Designing an antibody Fv against a stress-response A/B barrel protein

The binder covers a patch of helix, loops and strand on a stress-response A/B barrel domain-containing protein from Rhodospirillales. All structures and binding effects described here are computed, and however plausible, none has been measured.

Target: MAKIAHIVLLGWTAAATDAQQQTCADALAALVGRIPGLVSYSGGPQMSPEPAGSGIDFGFTMIFADAAARDAYLPHPEHQRVIHEAIAPILRTVQVLDYALAD

Starting design: VH: EVQLQQSGAELVKPGASVKLSCKASGYTFTSYFMHWVKQRPGQGLEWIGLIIPEFEVAYYNEKFKTRATLTVDKSSSTAYMQLSSLTSEDSAVYYCARNYSPNTFDPLAVWGTGTTVTVSS VL: QIVLTQSPALMAASPGEKVTITCSVSSSVDDGELHWYQQKSETSPKPWIYGTSNLASGVPIRFSGSGSGTSYSLTISSLEAEDAATYYCQQNDDQTSTFGGGTKLEIK

Modelled complex:
Amino acid sequence: MAKIAHIVLLGWTAAATDAQQQTCADALAALVGRIPGLVSYSGGPQMSPEPAGSGIDFGFTMIFADAAARDAYLPHPEHQRVIHEAIAPILRTVQVLDYALAD
Amino acid sequence: EVQLQQSGAELVKPGASVKLSCKASGYTFTSYFMHWVKQRPGQGLEWIGLIIPEFEVAYYNEKFKTRATLTVDKSSSTAYMQLSSLTSEDSAVYYCARNYSPNTFDPLAVWGTGTTVTVSS
Amino acid sequence: QIVLTQSPALMAASPGEKVTITCSVSSSVDDGELHWYQQKSETSPKPWIYGTSNLASGVPIRFSGSGSGTSYSLTISSLEAEDAATYYCQQNDDQTSTFGGGTKLEIK
């Protein structure tokens, strides 16, 4: 079964503090080992000099073992806790791209 | 032809609860935020809150936070607002409204038809 | 919480007159966050001006918006009878939103 890349781009509110942003980054990274079938995580703050990156403050990629693992992640209690406790308080915008990895 | 079709008028007693619905069509429901707005007869617009359907996360005007509950049913593309402990001050038209841009806190683009709630003894 | 104060609350003007209505915001906002809506009697509000100065689809070019910081305005260069309505300003503040009290515009 093909692995799934789950890419999320986040924009933060103007009032978001450095501490809140760091808490969010840490909470997302900590999902590895708590979510069945979450193979790897990579994420970080925006550092592109390109104008097209305006409004995107943080991005991450999660690799799932297959589509079933990705589907189970979406409603997973640990994922939902990160959404409600870390992301939602500072969220301004979110974009998501999922695709199957070839080979 | 984005459309927001709201449920019919409600006549309710003080102290009761009401649950209003807003059925969305013509767009990907989970890609946009849904707002709720109150308007009393002859009065201005009052923002109640919004919900992010994808995450099922709601944000509220502090005035309504203890009495209003925003929910969605993603499978039917329907947003709901429940308002509890009704008083005559809650007699109003209630609108749902979708924002302009996918997944962003921005202004209200498409407004529903409105649902009239009348609270009377 | 941000407070939006519209002025005047009620006004009347004759066709052909220039009309200006104002919206004062209790603290400074990004000008991309202030918006205007038109509402006619017994209908839903319609988006009118967004991001301070951008006309919504179908809005006549006699309408314009301007402002920055704490002071914003909607201007009608030459009033027409169909412009009789109530106009609301609205501001988003991070994850919440607030409307002004409205300005009811009547035709003399």

Numbering is sequential along each chain. Residues marked VH or VL are the binder's, and unmarked ones are the target's. The patch runs from helical Ile83 and His84, through the Ala88 to Leu91 loop, into the Arg92 to Val96 strand, with another loop at Thr13 to Ala15 alongside. Each step is compared with the current lead, initially the starting design.

Step 1: VH Phe55 in CDR-H2 rests against Ile83, Leu91 and Val94. What does p.Phe55Leu do?

Prediction: The design binds more tightly and becomes the current lead. The leucine touches only Val94, but VH Glu54 now meets Val96 and VH Asn103 meets Gln95. A smaller side chain may let these neighbours settle against the strand.

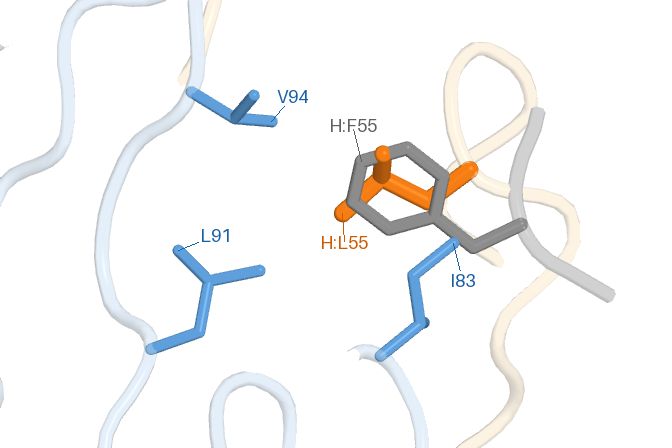
VH p.Phe55Leu near Ile83, Leu91 and Val94, with the old side chain gray, the new one orange and target residues blue. Only one of the repeated predictions is pictured each time, with dashes for its possible hydrogen bonds; the text counts only contacts that most of the models share.

Step 2: VL Asp94 in CDR-L3 touches Thr13, hydrogen-bonds to the Ala14 backbone and forms a salt bridge with Arg92. How does p.Asp94Phe fare?

Prediction: A large loss. The complex cannot be modelled reliably, so new contacts are unknown. Phenylalanine can supply neither the charge nor the side-chain hydrogen bond.

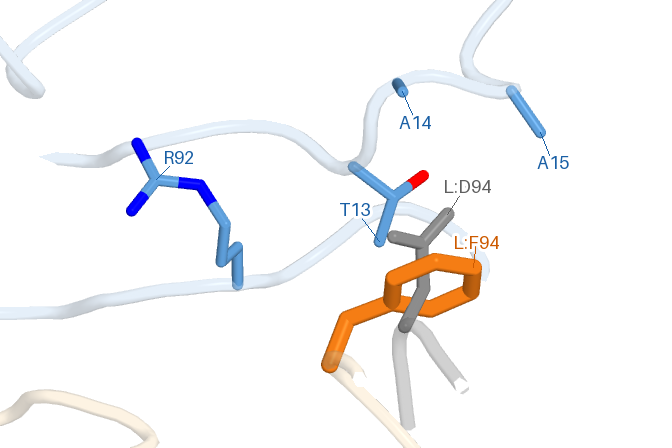
VL p.Asp94Phe with Thr13, Ala14, Ala15 and Arg92.

Step 3: What if the same VL aspartate, between Ala14 and Arg92, undergoes p.Asp94Tyr?

Prediction: Binding is much weaker. Tyrosine lies against Arg92 without either polar bond, and VL Gln95 loses touch with Thr13. A hydroxyl on a bulky ring seems a poor substitute for a compact carboxylate.

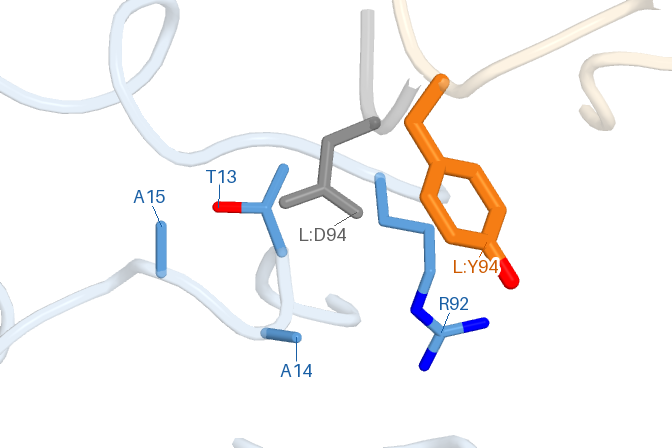
VL p.Asp94Tyr with Thr13, Ala14, Ala15 and Arg92.

Step 4: How does VL p.Asp94Ser, with its small polar side chain, compare at this site?

Prediction: A loss, though milder than with the rings. Serine keeps only the Thr13 contact. Small size probably limits the damage, but cannot replace the bonds to Ala14 and Arg92.

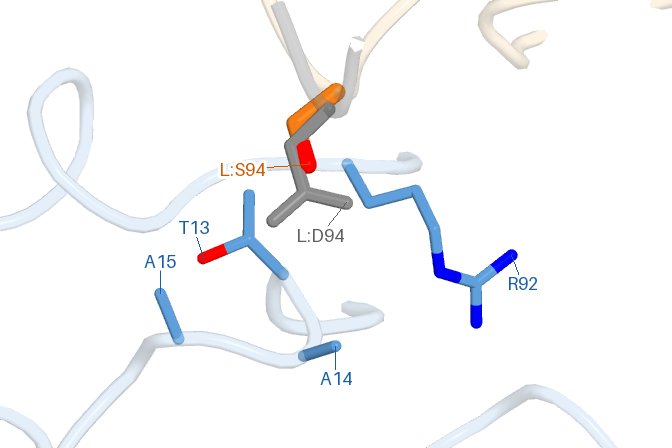
VL p.Asp94Ser with Thr13, Ala14, Ala15 and Arg92.

Step 5: VL Glu33 in CDR-L1 also forms a salt bridge with Arg92. What follows from shortening it with p.Glu33Asp?

Prediction: Binding is about the same, and the current lead stays. Aspartate makes no lasting target contact, while VL Gln95 gains a hydrogen bond to the Pro89 backbone. Either that compensates or this bridge contributes little.

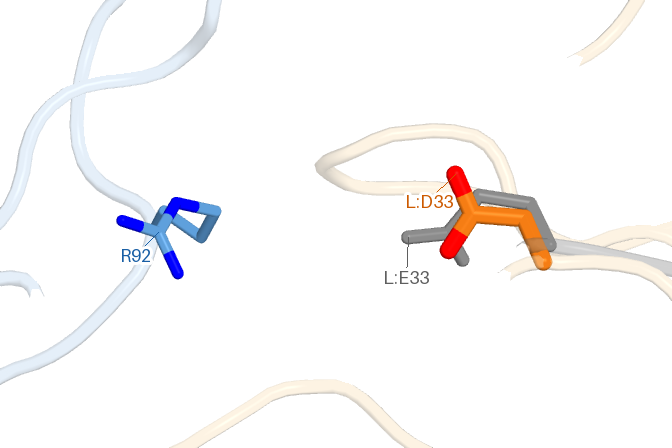
VL p.Glu33Asp with Arg92.

Step 6: VH Pro102 in CDR-H3 has no consistent contact with the target. What is the effect of p.Pro102His?

Prediction: A gain, and this becomes the current lead. Histidine pairs backbone to backbone with Val94, and both touches and hydrogen-bonds to Gln95. VH Thr104 now pairs with the Arg92 backbone, VH Phe33 reaches Val94, and VH Asn103 shifts its packing from Val94 and Gln95 to Thr93. Proline lacks a backbone NH and restricts loop shape, so replacing it probably lets CDR-H3 align with the strand.

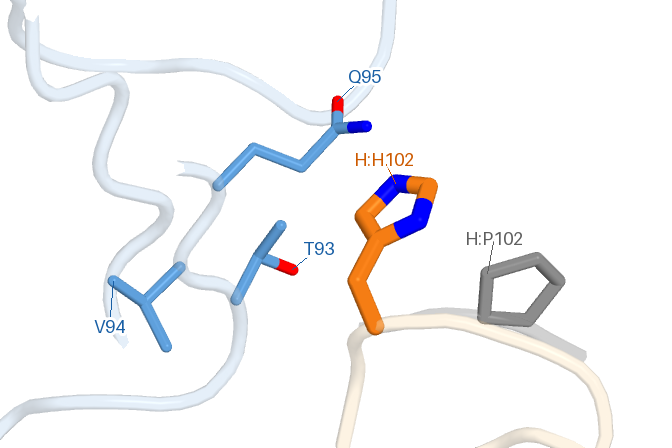
VH p.Pro102His with Thr93, Val94 and Gln95.

Step 7: VH Thr104 lies against Arg92 and pairs with its backbone. What happens with the similarly shaped valine of p.Thr104Val?

Prediction: The design binds more weakly. Valine still touches Arg92, but the backbone bond goes, as does that between VH His102 and Val94. The VL Glu33 salt bridge and VH Tyr59 packing on Ala88 also disappear. Threonine may help hold the loop in position.

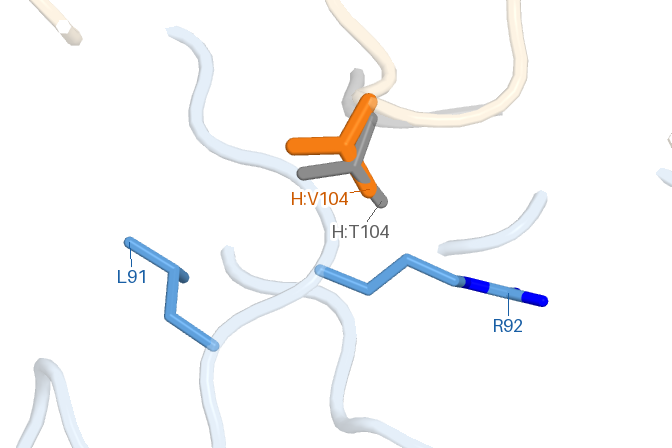
VH p.Thr104Val with Leu91 and Arg92.

Step 8: VH Tyr59 in CDR-H2 sits against Ala88 and hydrogen-bonds to its backbone. What does p.Tyr59Lys bring?

Prediction: Much weaker binding. Lysine bonds to the Leu91 backbone instead. VH His102 loses its pairing with Val94, VL Glu33 its salt bridge and VL Gln95 its Thr13 contact, suggesting that the tyrosine steadies the wider interface.

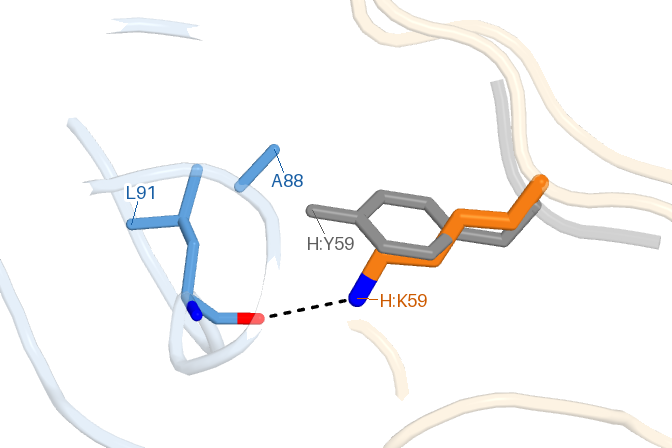
VH p.Tyr59Lys with Ala88 and Leu91.

Step 9: VH His102 pairs with Val94 and hydrogen-bonds to Gln95. How does p.His102Phe compare?

Prediction: There is little difference, so histidine stays. Phenylalanine keeps the backbone pairing and leans on Thr93 and Gln95. The earlier gain therefore probably owes more to backbone pairing and packing than to histidine's side-chain hydrogen bond.

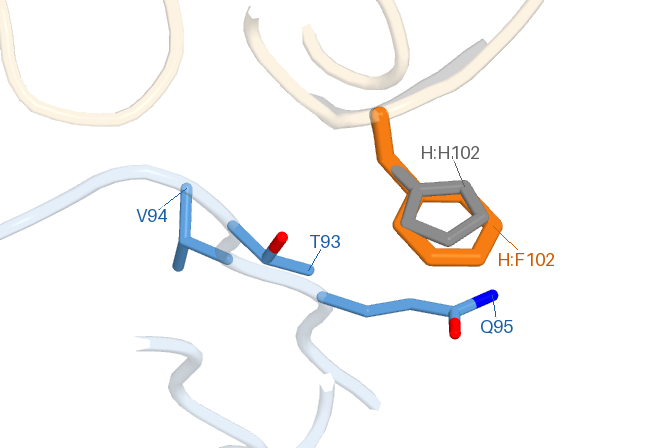
VH p.His102Phe with Thr93, Val94 and Gln95.

Step 10: What comes of enlarging the VH ring beside Ala88 with p.Tyr59Trp?

Prediction: A loss. Tryptophan covers Ala88 and Leu91 but makes no hydrogen bond to the Ala88 backbone. The extra packing apparently does not make up for it.

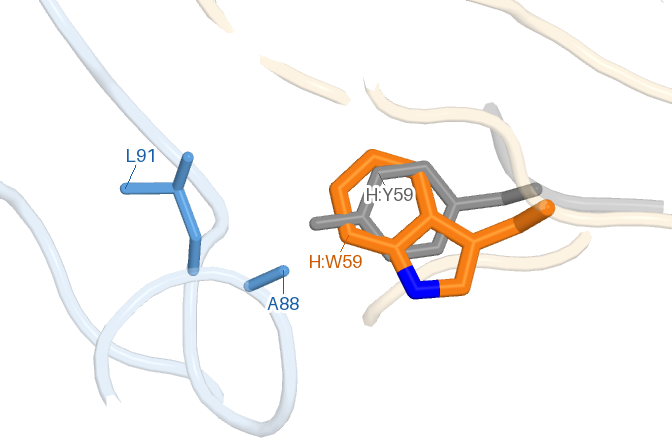
VH p.Tyr59Trp with Ala88 and Leu91.

Step 11: What does VH p.Thr104Lys do in place of the threonine against Arg92?

Prediction: Binding weakens. Lysine keeps the backbone pairing and bonds to the Leu91 backbone, while VL Asp31 reaches Thr13 and Ala14. However, VL Asp94 loses its Ala14 bond, VL Glu33 its salt bridge and VH Val57 its Ala88 contact. A long, positive side chain near Arg92 may unsettle its neighbours.

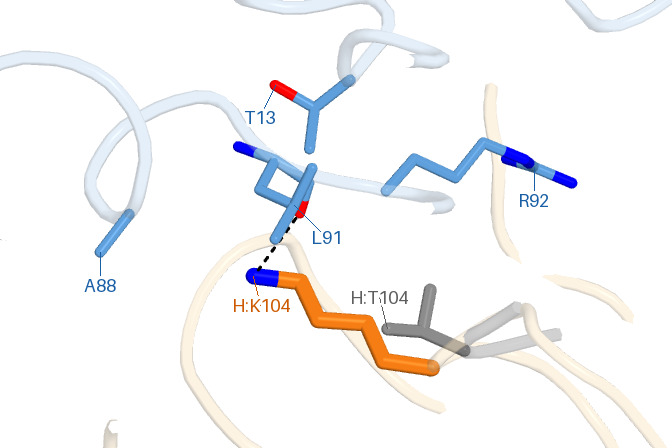
VH p.Thr104Lys with Thr13, Ala88, Leu91 and Arg92.

Step 12: VH p.Tyr59Phe removes only the hydroxyl from the ring beside Ala88. What is the result?

Prediction: The design binds more weakly. The ring stays against Ala88, but its hydrogen bond is gone, along with that from VL Gln95 to Pro89. This is the cleanest evidence that the hydroxyl matters.

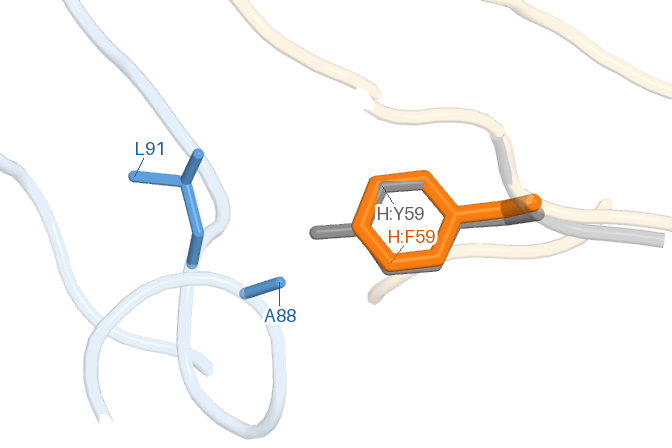
VH p.Tyr59Phe with Ala88 and Leu91.

Step 13: In the current lead, VH Leu55 touches Ile83. What happens when p.Leu55Phe restores the original residue?

Prediction: Binding is essentially unchanged, and leucine stays. Phenylalanine reaches Leu10, Ile83, Leu91 and Val94 with no clear benefit. Leucine's earlier advantage may depend on the CDR-H3 loop, which has since changed.

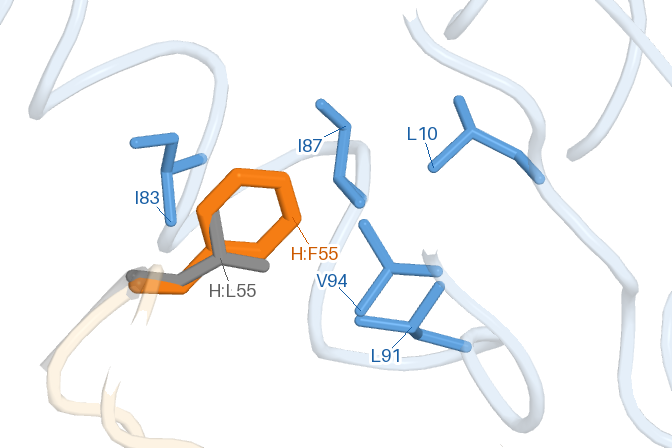
VH p.Leu55Phe with Leu10, Ile83, Ile87, Leu91 and Val94.

Step 14: VL Asp94 touches Thr13 and Arg92 and retains its polar bonds to Ala14 and Arg92. How does p.Asp94Pro fare?

Prediction: A large loss. Proline keeps the packing but neither bond. Although VH Thr104 adds a hydrogen bond to the Arg92 backbone, VL Gln95 loses Thr13 and Pro89, and VH Tyr59 no longer packs against Ala88. Proline may distort CDR-L3 as well as removing its charge at this position.

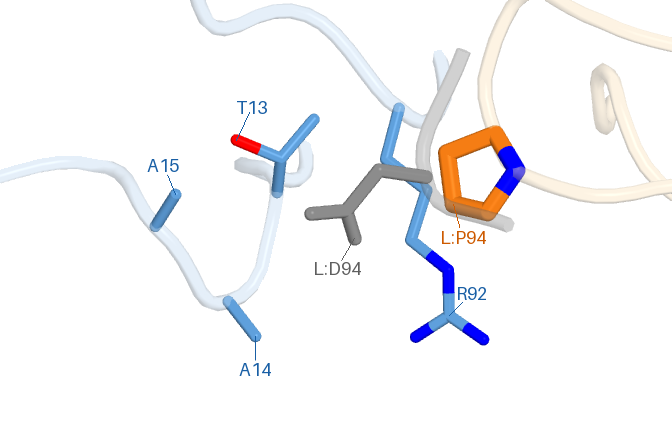
VL p.Asp94Pro with Thr13, Ala14, Ala15 and Arg92.

Step 15: What if the VL glutamate bridging to Arg92 loses its charge through p.Glu33Gln?

Prediction: No appreciable difference, so glutamate stays. Glutamine only grazes Arg92. Together with the aspartate result, this suggests that the bridge is dispensable, perhaps because VL Asp94 already pairs with that arginine.

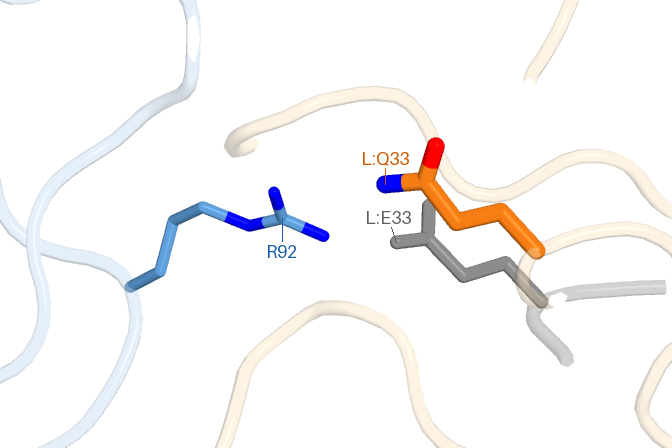
VL p.Glu33Gln with Arg92.

Step 16: How does the smaller polar ring of VH p.Tyr59His compare with the tyrosine bonded to Ala88?

Prediction: The design binds far more weakly. Histidine hardly reaches Ala88 or Leu91. VH Thr104 gains a bond to the Arg92 backbone, but VH His102 loses its bond to Gln95. The ring seems too short to do tyrosine's job.

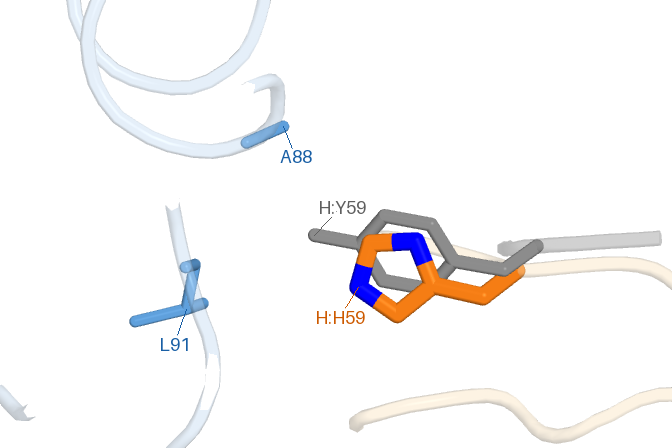
VH p.Tyr59His with Ala88 and Leu91.

Step 17: What does VH p.Tyr59Asp do at the same position beside Ala88?

Prediction: Binding falls sharply, and no dependable arrangement of the complex emerges. Aspartate is short and cannot ordinarily donate a hydrogen bond, so it probably replaces neither the ring nor the hydroxyl.

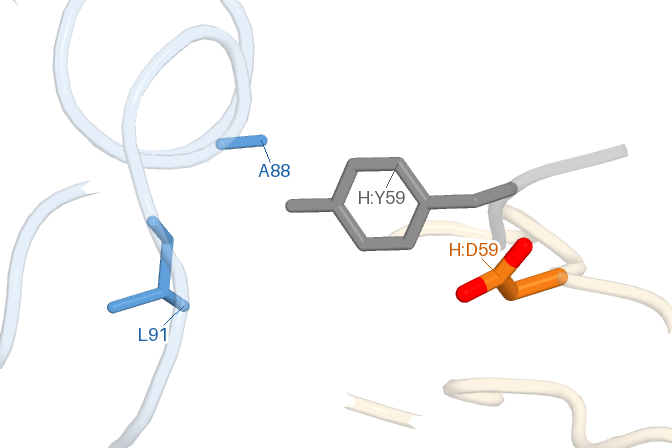
VH p.Tyr59Asp with Ala88 and Leu91.

Step 18: VH Glu54 in CDR-H2 rests against Val96. What is the effect of p.Glu54Ile?

Prediction: The design binds more tightly and becomes the current lead. Isoleucine touches the same Val96, so the contacts alone do not explain the gain. A hydrocarbon side chain plausibly suits valine better than a charged one that prefers water.

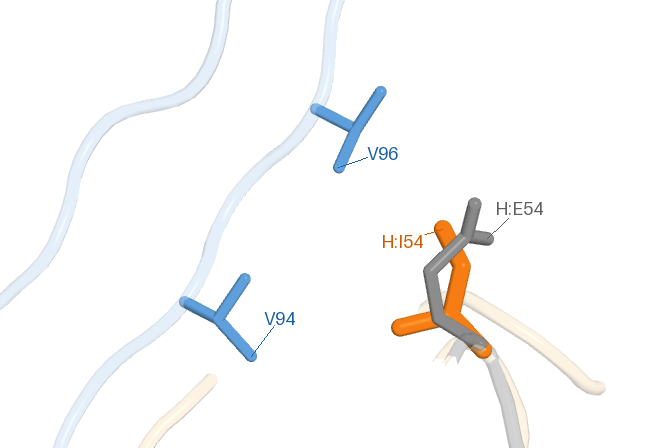
VH p.Glu54Ile with Val94 and Val96.

This is the best design overall, carrying VH p.Glu54Ile/p.Phe55Leu/p.Pro102His with VL unchanged. It is predicted to bind much more tightly than the starting design, and its interface is modelled with confidence.

Final design: VH: EVQLQQSGAELVKPGASVKLSCKASGYTFTSYFMHWVKQRPGQGLEWIGLIIPILEVAYYNEKFKTRATLTVDKSSSTAYMQLSSLTSEDSAVYYCARNYSHNTFDPLAVWGTGTTVTVSS VL: QIVLTQSPALMAASPGEKVTITCSVSSSVDDGELHWYQQKSETSPKPWIYGTSNLASGVPIRFSGSGSGTSYSLTISSLEAEDAATYYCQQNDDQTSTFGGGTKLEIK

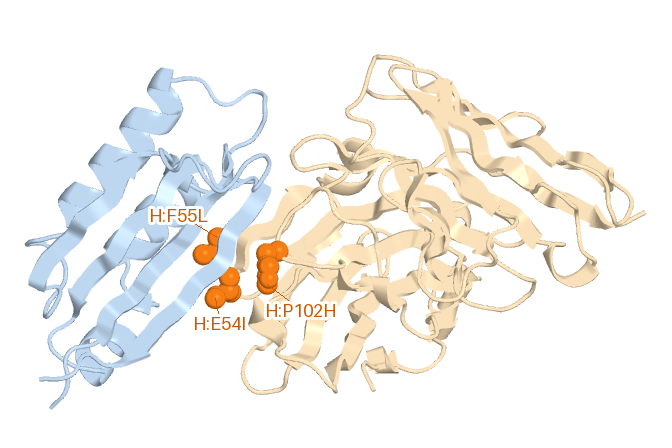
The whole final complex, with the target pale blue, the binder pale orange and side chains that differ from the start as orange spheres.

Against this target, the predictions favor a CDR-H3 that pairs with the strand backbone at Arg92 and Val94. That means histidine or phenylalanine rather than proline at VH 102, and threonine rather than valine or lysine at VH 104. They favor hydrophobic side chains nearby: isoleucine at VH 54 against Val96, and leucine or phenylalanine at VH 55 against Ile83 and Val94.

The predictions also favor keeping VH Tyr59, whose ring and hydroxyl both engage Ala88, and VL Asp94, which links the Ala14 backbone to Arg92. Every replacement tried at either position brings a predicted loss. Avoid especially charged residues or histidine at VH 59, and aromatic rings or proline at VL 94. VL Glu33 is more forgiving, and extra contacts elsewhere are no guarantee of a predicted gain.